# Designing a minibinder for antibiotic biosynthesis monooxygenase

The target is antibiotic biosynthesis monooxygenase; the sequence shown may be one domain of it.

Target sequence: MTTPLTLIATLVAKAGFEVELEQTLQGLQGPSRSEADCIQYDFHRDAEQARTFHMIEQWRDEAALTAHEATPHFQTALPFIERAAEKLTITKMYRIS

Starting design: MKEIKVKVLDTDEERKAALFLVNVDGKDYHLYAKYKSKEEPKIIDLTREYLKKYYGIDLSEEEFEELIKKLEEKLKEALQ

Modelled complex:
Amino acid sequence: MTTPLTLIATLVAKAGFEVELEQTLQGLQGPSRSEADCIQYDFHRDAEQARTFHMIEQWRDEAALTAHEATPHFQTALPFIERAAEKLTITKMYRIS
Amino acid sequence: MKEIKVKVLDTDEERKAALFLVNVDGKDYHLYAKYKSKEEPKIIDLTREYLKKYYGIDLSEEEFEELIKKLEEKLKEALQ
């Protein structure tokens, strides 16, 4: 038995691209949640920073995350993310308890 | 027969990709698709099976062809 991989992706929109980034990230939520090994894929706006968004994800394992990155919806979304975001931070973690 | 409405939200001409807002019977979906070229704006990467599996959009063959036609019509308008 392995602990699922937890991932938080934090994205900061370029000024003036907040709506575009939000739309792009919203578009990933539905199809990502339908992937067989996706446990969680939840889109959030930062509580205080207006141009900051978070995707909180859990994957069965690292292979599931790799498979997600190869999906049509992920691959097609990349150029829109690249255009709209000025910063992307990825934090991977495993729950201890 | 399901009612389908389409709007283009964004395009990336370098990568030949589009983001659509698709409404099916009152429910909205954000749908990504790739197209062949600006000169021939044909959707090249959607199937009925993909839409059902990943979006939960279960279309008849006729409804799928209607969706594709509407996506391409709106895409052509957006790329001009």

Nothing here was measured in a laboratory: the structures and the effects on binding are all computed predictions.

## The loop at position 15

What happens if the positive charge in the binder's loop becomes negative, through R15→D? In the starting design, R15 packs against the target's P79 and forms a salt bridge with the target's E82.

The candidate ranks better and becomes the current lead. D15 still packs on P79, but the salt bridge to E82 is gone. The contacts alone don't explain the gain; they suggest only that this salt bridge is expendable.

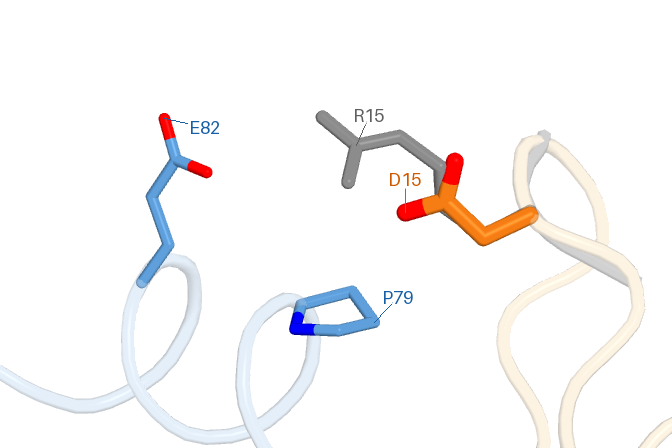
R15→D beside the target's P79 and E82, with the old side chain in gray, the new one in orange and the target's residues in blue. In every panel, a dashed line is a polar contact in that particular model; the description keeps to bonds found in a majority of the models.

## Strands 1 and 2, and the helix tyrosines

Can the binder take two new charges at once, L19→R on strand 2 plus Y54→D on the helix? L19 packs on the target's Q23. Y54 lies against the target's P31, S34, E35 and H73, and its backbone hydrogen-bonds to S34.

The pair is predicted to impair binding severely, so the lead stays. The model finds no reliable placement for this candidate, which leaves no new contacts to interpret. One plausible factor is that D54 swaps an aromatic ring for a negative charge near E35, but the two mutations aren't separated.

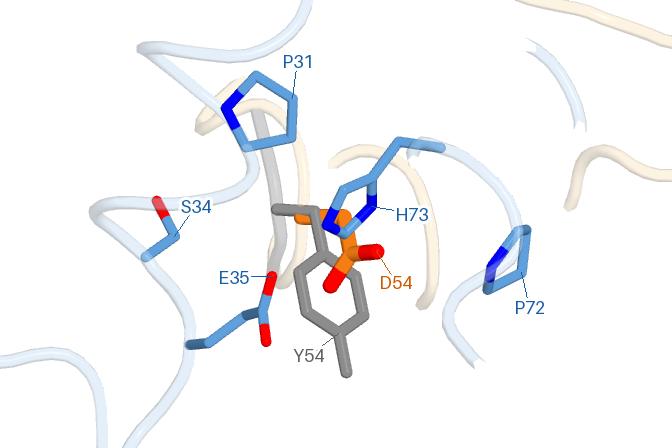
Y54→D, laid onto the earlier design's pose, near the target's P31, S34, E35, P72 and H73.

Does L9, on strand 1, matter when it only grazes the target's Q23? L9→T tests this with a smaller, more polar side chain.

The predicted effect is strongly negative, and the lead is kept. T9 grazes Q23 just as L9 did, while the binder's D12 loses its packing on the target's P79. That is a small change for so large a drop, so the contacts don't fully explain it. Perhaps the leucine's greasy bulk matters more within the binder than against the target.

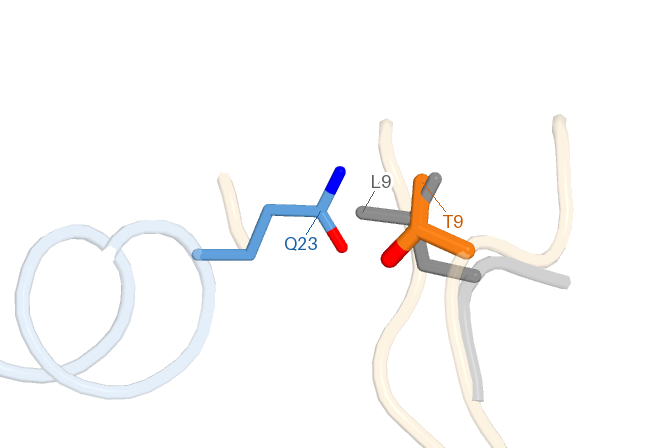
L9→T beside the target's Q23.

What if position 9 gets an aromatic ring while a helix tyrosine loses its hydroxyl, as in L9→F plus Y50→F? L9 still has only its marginal contact with Q23. Y50 packs on the target's P72 and hydrogen-bonds to H73.

This candidate ranks far worse and isn't carried forward. Its predicted placement is too uncertain for contacts to be read. F50 can't make the hydroxyl's hydrogen bond, which may contribute, though L9→F could be just as responsible.

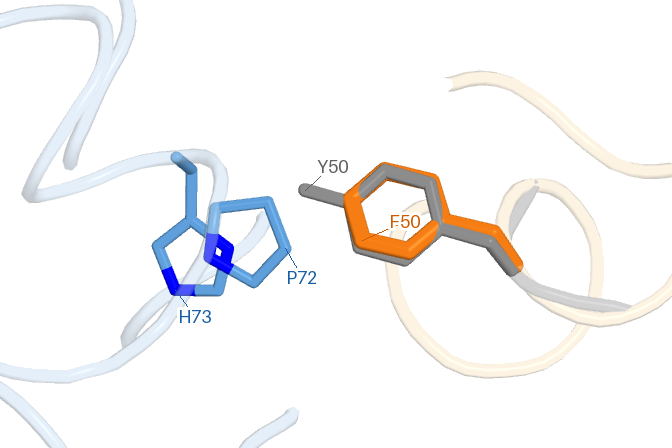
Y50→F, laid onto the earlier design's pose, near the target's P72 and H73.

Would a longer side chain on strand 2 make up for a charge on the helix, in A17→M plus Y54→D? A17 packs on the target's F80, and Y54 has the same contacts with P31, S34, E35 and H73 as before.

The combination is predicted to diminish binding by a wide margin, and the lead doesn't change. Again the model settles on no trustworthy pose. Losing the ring at position 54 is a possible cause, but M17 could also be at fault.

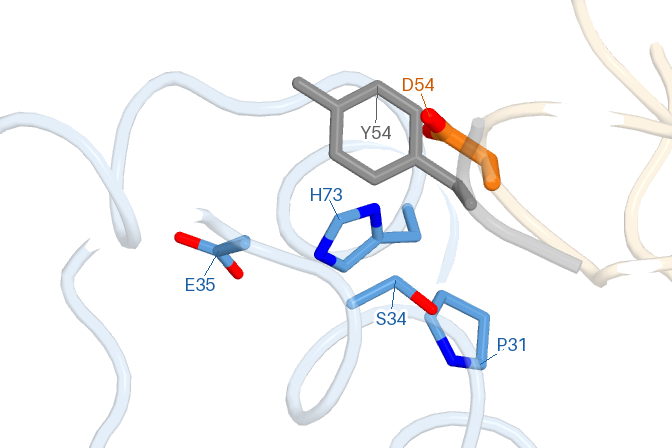
Y54→D near the target's P31, S34, E35 and H73.

## The sheet surface facing F80 and G27

Can a ring be added at one place and removed at another, with D10→F on strand 1 plus Y32→A on strand 3? D10 packs on the target's F80 and pairs with the charge of R83. Y32 has broad contacts, packing on T24, G27, L28, T76, A77 and F80, and its side chain hydrogen-bonds to the backbone of T24.

Together they are predicted to improve binding, and this candidate becomes the current lead. F10 packs on E20, Q23 and F80, while A32 keeps only T76. The binder's H30 gains packing on Q23, and D12 loses P79. The new aromatic surface at position 10 may offset what Y32 gave up, but neither mutation can be credited alone.

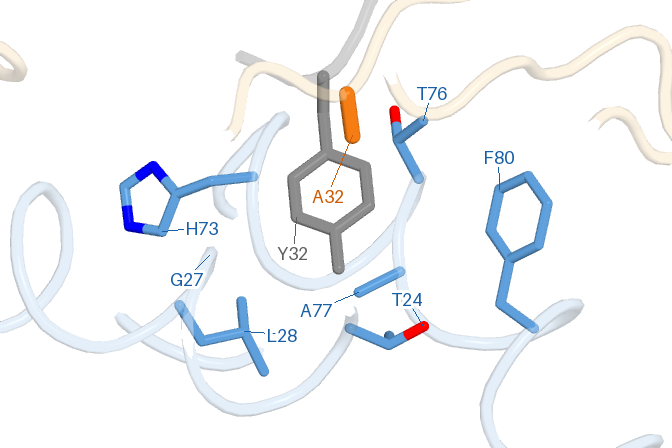
Y32→A near the target's T24, G27, L28, H73, T76, A77 and F80.

Does position 10 accept a positive charge? F10→K replaces the ring that now packs on the target's E20, Q23 and F80.

It ranks far worse, so F10 stays. K10 keeps E20 and F80 but loses Q23, and the binder's H30 loses G27. New contacts appear elsewhere, from L19 to F80 and from D45 to T76, without rescuing the candidate. A likely reason is that lysine brings a positive charge towards the target's R83.

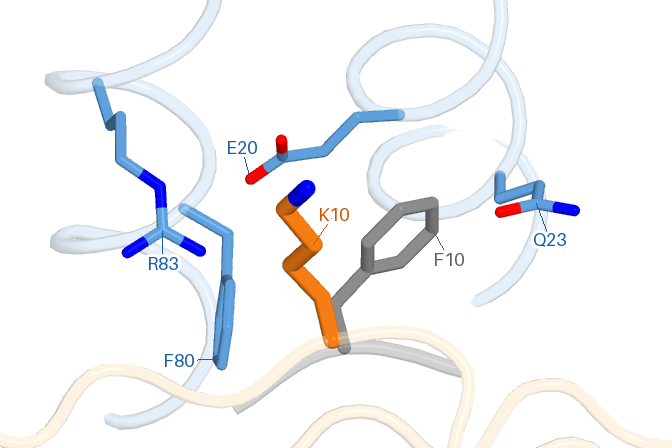
F10→K near the target's E20, Q23, F80 and R83.

How would a short, negatively charged residue do in the middle of strand 3? H30→D replaces a histidine that packs on the target's Q23 and G27.

The mutation is predicted to impair binding badly, and the lead holds. D30 makes only marginal contact with Q23, Q26 and G27, and the binder's F10 loses its packing on Q23. Aspartate is probably too small and too polar to cover this surface.

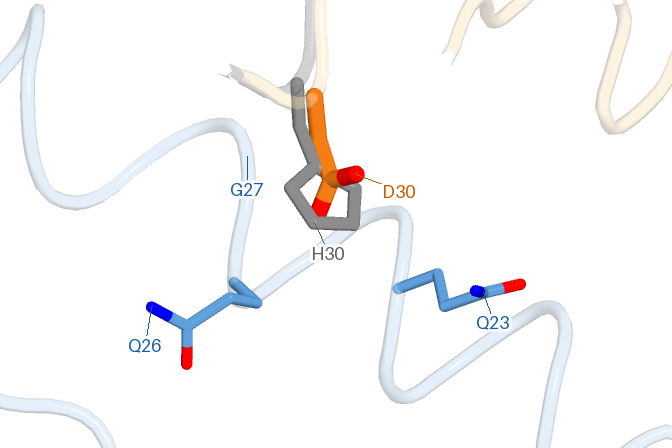
H30→D near the target's Q23, Q26 and G27.

## Helix contacts with H73, and strand 1 again

What does Y50's hydroxyl contribute when the model does give a readable pose? A33→L plus Y50→F offers a look. A33, on strand 3, just grazes the target's T76. Y50 packs on P72, and its side chain hydrogen-bonds to both the backbone and the side chain of H73.

The candidate ranks worse, and the lead remains. L33 still only grazes T76. F50 keeps P72 but loses both hydrogen bonds, and the neighbouring Y54 no longer packs on S34 or E35. The missing hydroxyl is the likelier cause, although A33→L was changed too.

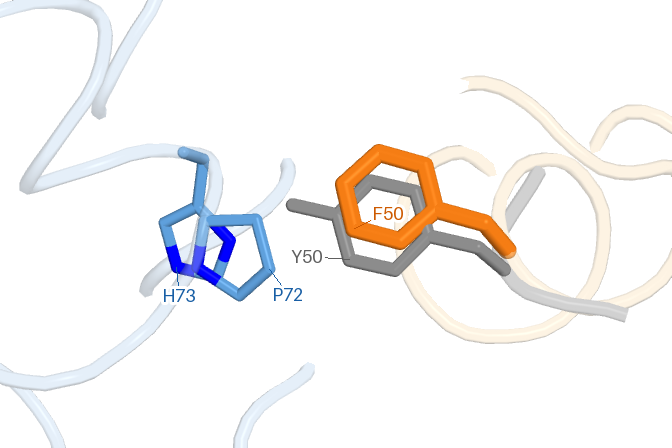
Y50→F near the target's P72 and H73.

Is the earlier charge pattern on strand 1 and the loop as good as the present one? F10→D plus D15→R restores it. In the lead, F10 packs on the target's E20, Q23 and F80, and D15 packs on P79.

The predicted effect is close to neutral, and the lead is retained. D10 forms a salt bridge with R83 but sits near the like charge of E20; R15 regains its salt bridge with E82. D12 also gains P79 and R83, while H30 loses G27 and L19 trades Q23 for F80. Charge pairing may roughly balance the lost aromatic packing.

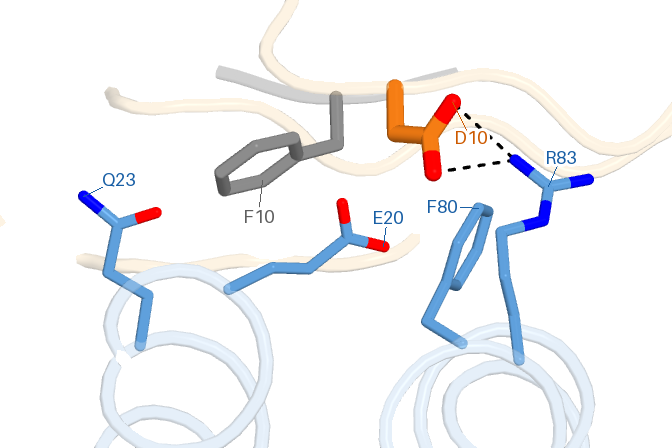
F10→D near the target's E20, Q23, F80 and R83.

What does L9→F do by itself? The leucine's contact with the target's Q23 is still marginal.

It ranks worse, and L9 is kept. F9 does pack properly on Q23, and L19 gains F80, but F10 loses its own packing on Q23. The larger ring may crowd its neighbour, so more contact at one position needn't help the whole.

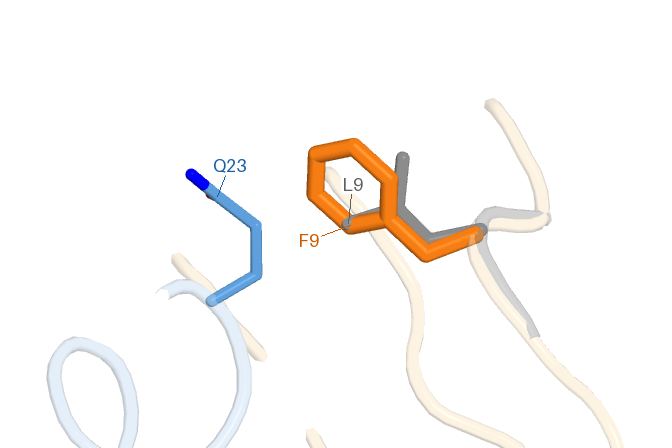
L9→F beside the target's Q23.

Could hydrogen bonds replace the ring at position 10? F10→N removes packing on the target's E20, Q23 and F80 in favour of a small polar group.

The mutation is predicted to diminish binding, so it is not adopted. N10 hydrogen-bonds to E20 and R83 and still packs on F80. D12 gains P79 and a salt bridge with R83, and L19 gains F80. Despite these additions, asparagine has neither phenylalanine's ring nor a charge to pair with R83, which may be why it falls short.

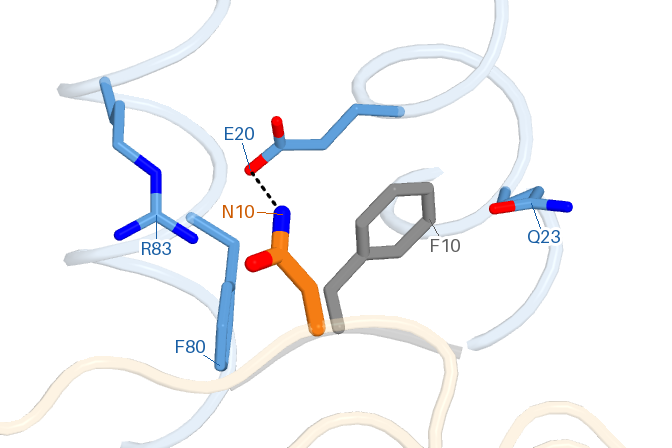
F10→N near the target's E20, Q23, F80 and R83.

Will phenylalanine serve at both 19 and 54, in L19→F plus Y54→F? L19 packs on the target's Q23; Y54 packs on P31, S34, E35 and H73, with its backbone hydrogen bond to S34.

The predicted effect is heavily negative, and the lead stands. Yet F19 reaches Q23, T24 and F80, and F54 keeps every contact listed for Y54. The contacts don't explain this result. Bulk at 19 or the missing hydroxyl at 54 could matter, but the pair can't tell them apart.

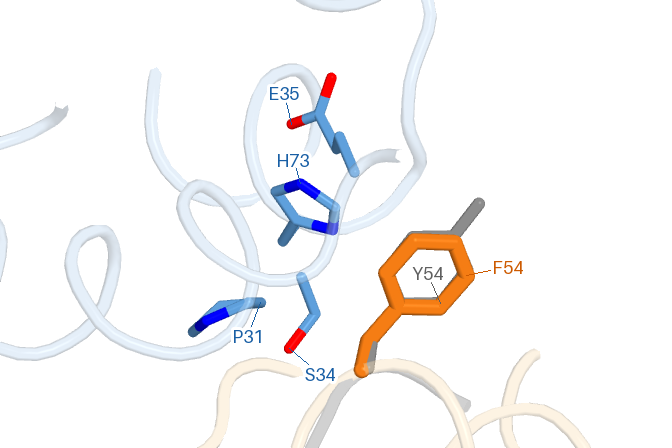
Y54→F near the target's P31, S34, E35 and H73.

## Strand 3 and its neighbours

What if the loop loses its charge and strand 3 becomes greasier, with D15→S plus H30→I? D15 packs on the target's P79, and H30 on Q23 and G27.

The candidate is predicted to boost binding and becomes the current lead. S15 stays on P79, while I30 packs on Q23, Q26 and G27. D12 gains a salt bridge with R83 and L19 gains T24, though F10 gives up Q23. Isoleucine's hydrophobic bulk may suit this surface, but the benefit belongs to the pair.

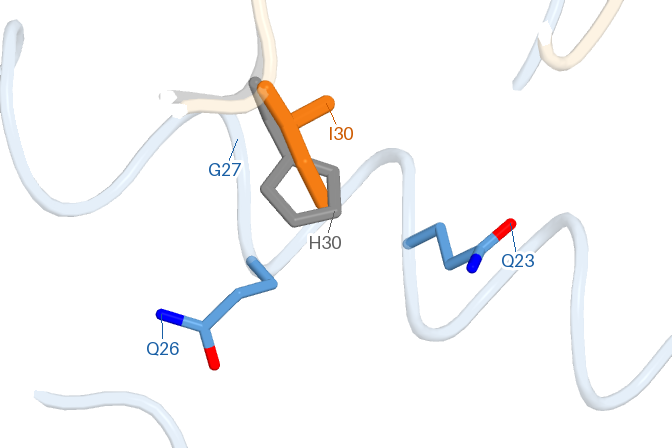
H30→I near the target's Q23, Q26 and G27.

Does a little more bulk at position 33 help? A33→V enlarges a side chain that only grazes the target's T76.

The candidate ranks about level with the lead, which is kept. V33 also just grazes T76, so the interface hardly notices the change.

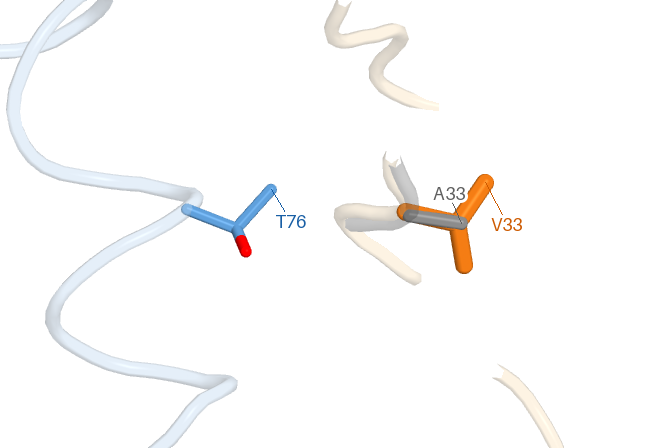
A33→V beside the target's T76.

Can T11→I on strand 1 plus K53→N on the helix be tolerated? T11's backbone hydrogen-bonds to the target's R83, and K53 barely meets S34.

They rank worse together, and neither is carried forward. Both positions keep the same contacts, including the backbone hydrogen bond, so the interface offers no explanation.

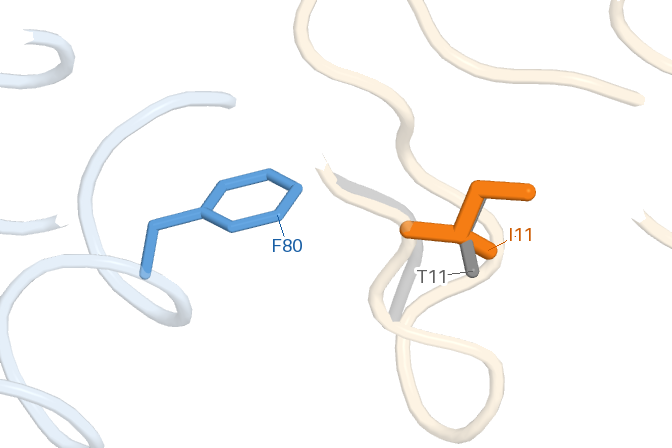
T11→I near the target's F80.

What if position 10 stays greasy without a ring while position 50 turns acidic, in F10→L plus Y50→E? F10 now packs on the target's E20 and F80; Y50 packs on P72 and makes its two hydrogen bonds to H73.

Binding is predicted to be impaired greatly, and the lead is unchanged. L10 keeps E20 and F80, but E50 holds no steady contact with the target, and L19 loses T24. The clearest loss is at position 50, where glutamate lacks tyrosine's ring, though the pairing leaves some doubt.

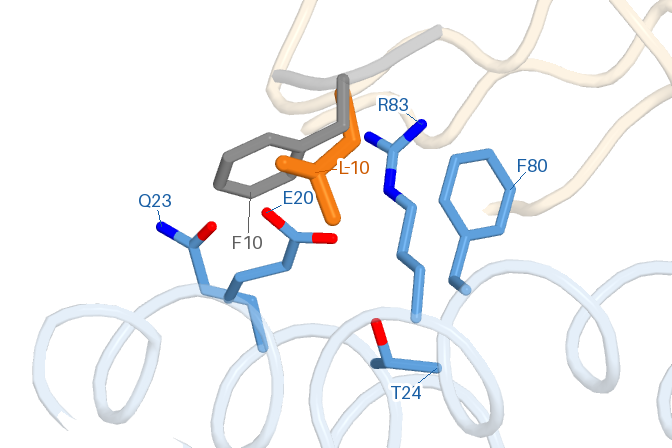
F10→L near the target's E20, Q23, T24, F80 and R83.

Would L9→Y plus K34→L, both on the sheet, strengthen the contact? In the lead L9 packs on the target's Q23, and K34 packs on T76.

This candidate ranks far worse and is dropped. Y9 still packs on Q23, but L34 only brushes T76. D12 gains P79, and L19 exchanges T24 for F80. The shorter, uncharged side chain at 34 may cost something, but the contacts don't account for so large a fall.

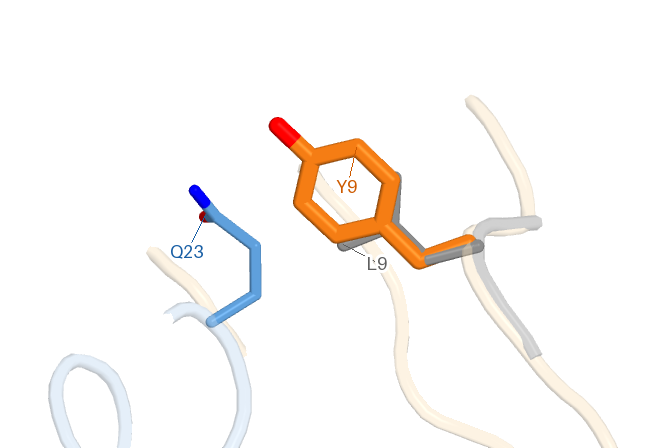
L9→Y beside the target's Q23.

Can aromatic rings replace both the acid on strand 1 and the isoleucine on strand 3, in D12→Y plus I30→F? D12 packs on the target's F80 and forms a salt bridge with R83; I30 packs on Q23, Q26 and G27.

The predicted effect is negative, so the lead survives. Y12 packs on P79, F80 and R83, but without the salt bridge. F30 loses G27, L9 loses Q23 and L19 loses T24. Losing the charge pair at 12 is one plausible cause; the change at 30 is another.

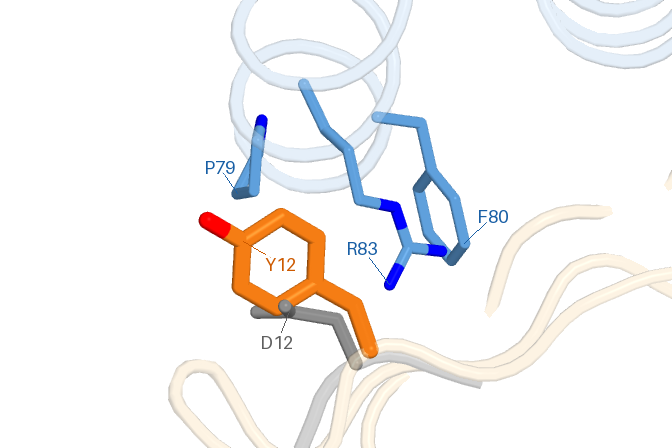
D12→Y near the target's P79, F80 and R83.

The best design is therefore the one carrying D10→F, R15→S, H30→I and Y32→A, and it ranks far better than the start.

Final design: MKEIKVKVLFTDEESKAALFLVNVDGKDYILAAKYKSKEEPKIIDLTREYLKKYYGIDLSEEEFEELIKKLEEKLKEALQ

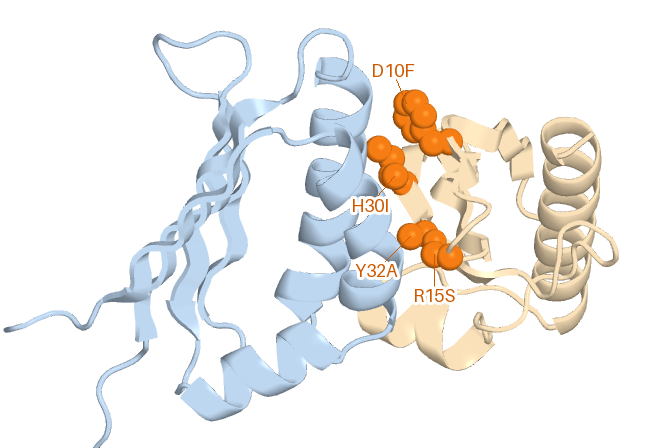
The whole final complex, with the target in pale blue, the binder in pale orange and the side chains that differ from the start as orange spheres.

## What this target wants from a binder

The predictions favor a helix that presents tyrosines at 50 and 54 to the target's P31, S34, E35, P72 and H73. Y50 combines a ring with hydrogen bonds to H73. Every candidate that alters either tyrosine ranks worse, but always alongside a second mutation, so the cost of each is uncertain.

On strand 1, leucine is the best choice tried at 9: threonine and phenylalanine each lose on their own. Position 10, near E20, F80 and R83, suits phenylalanine; aspartate does about as well when paired with R15, while lysine and asparagine do not. An acid at 12 can pair with R83, and its one replacement ranks worse, though in a pair.

On strand 3, position 30 favors isoleucine over histidine, with some doubt because S15 arrived with it; aspartate there is clearly poor. Alanine at 32 is acceptable in the winning combination, and 33 is indifferent to a slightly larger side chain. On strand 2, L19 is best left alone, since both pairs that change it fall far behind. The loop at 15 needs no positive charge.

What to avoid, then, is lysine near R83, a short acid in place of a packing residue at 30, and the assumption that more contacts mean stronger predicted binding.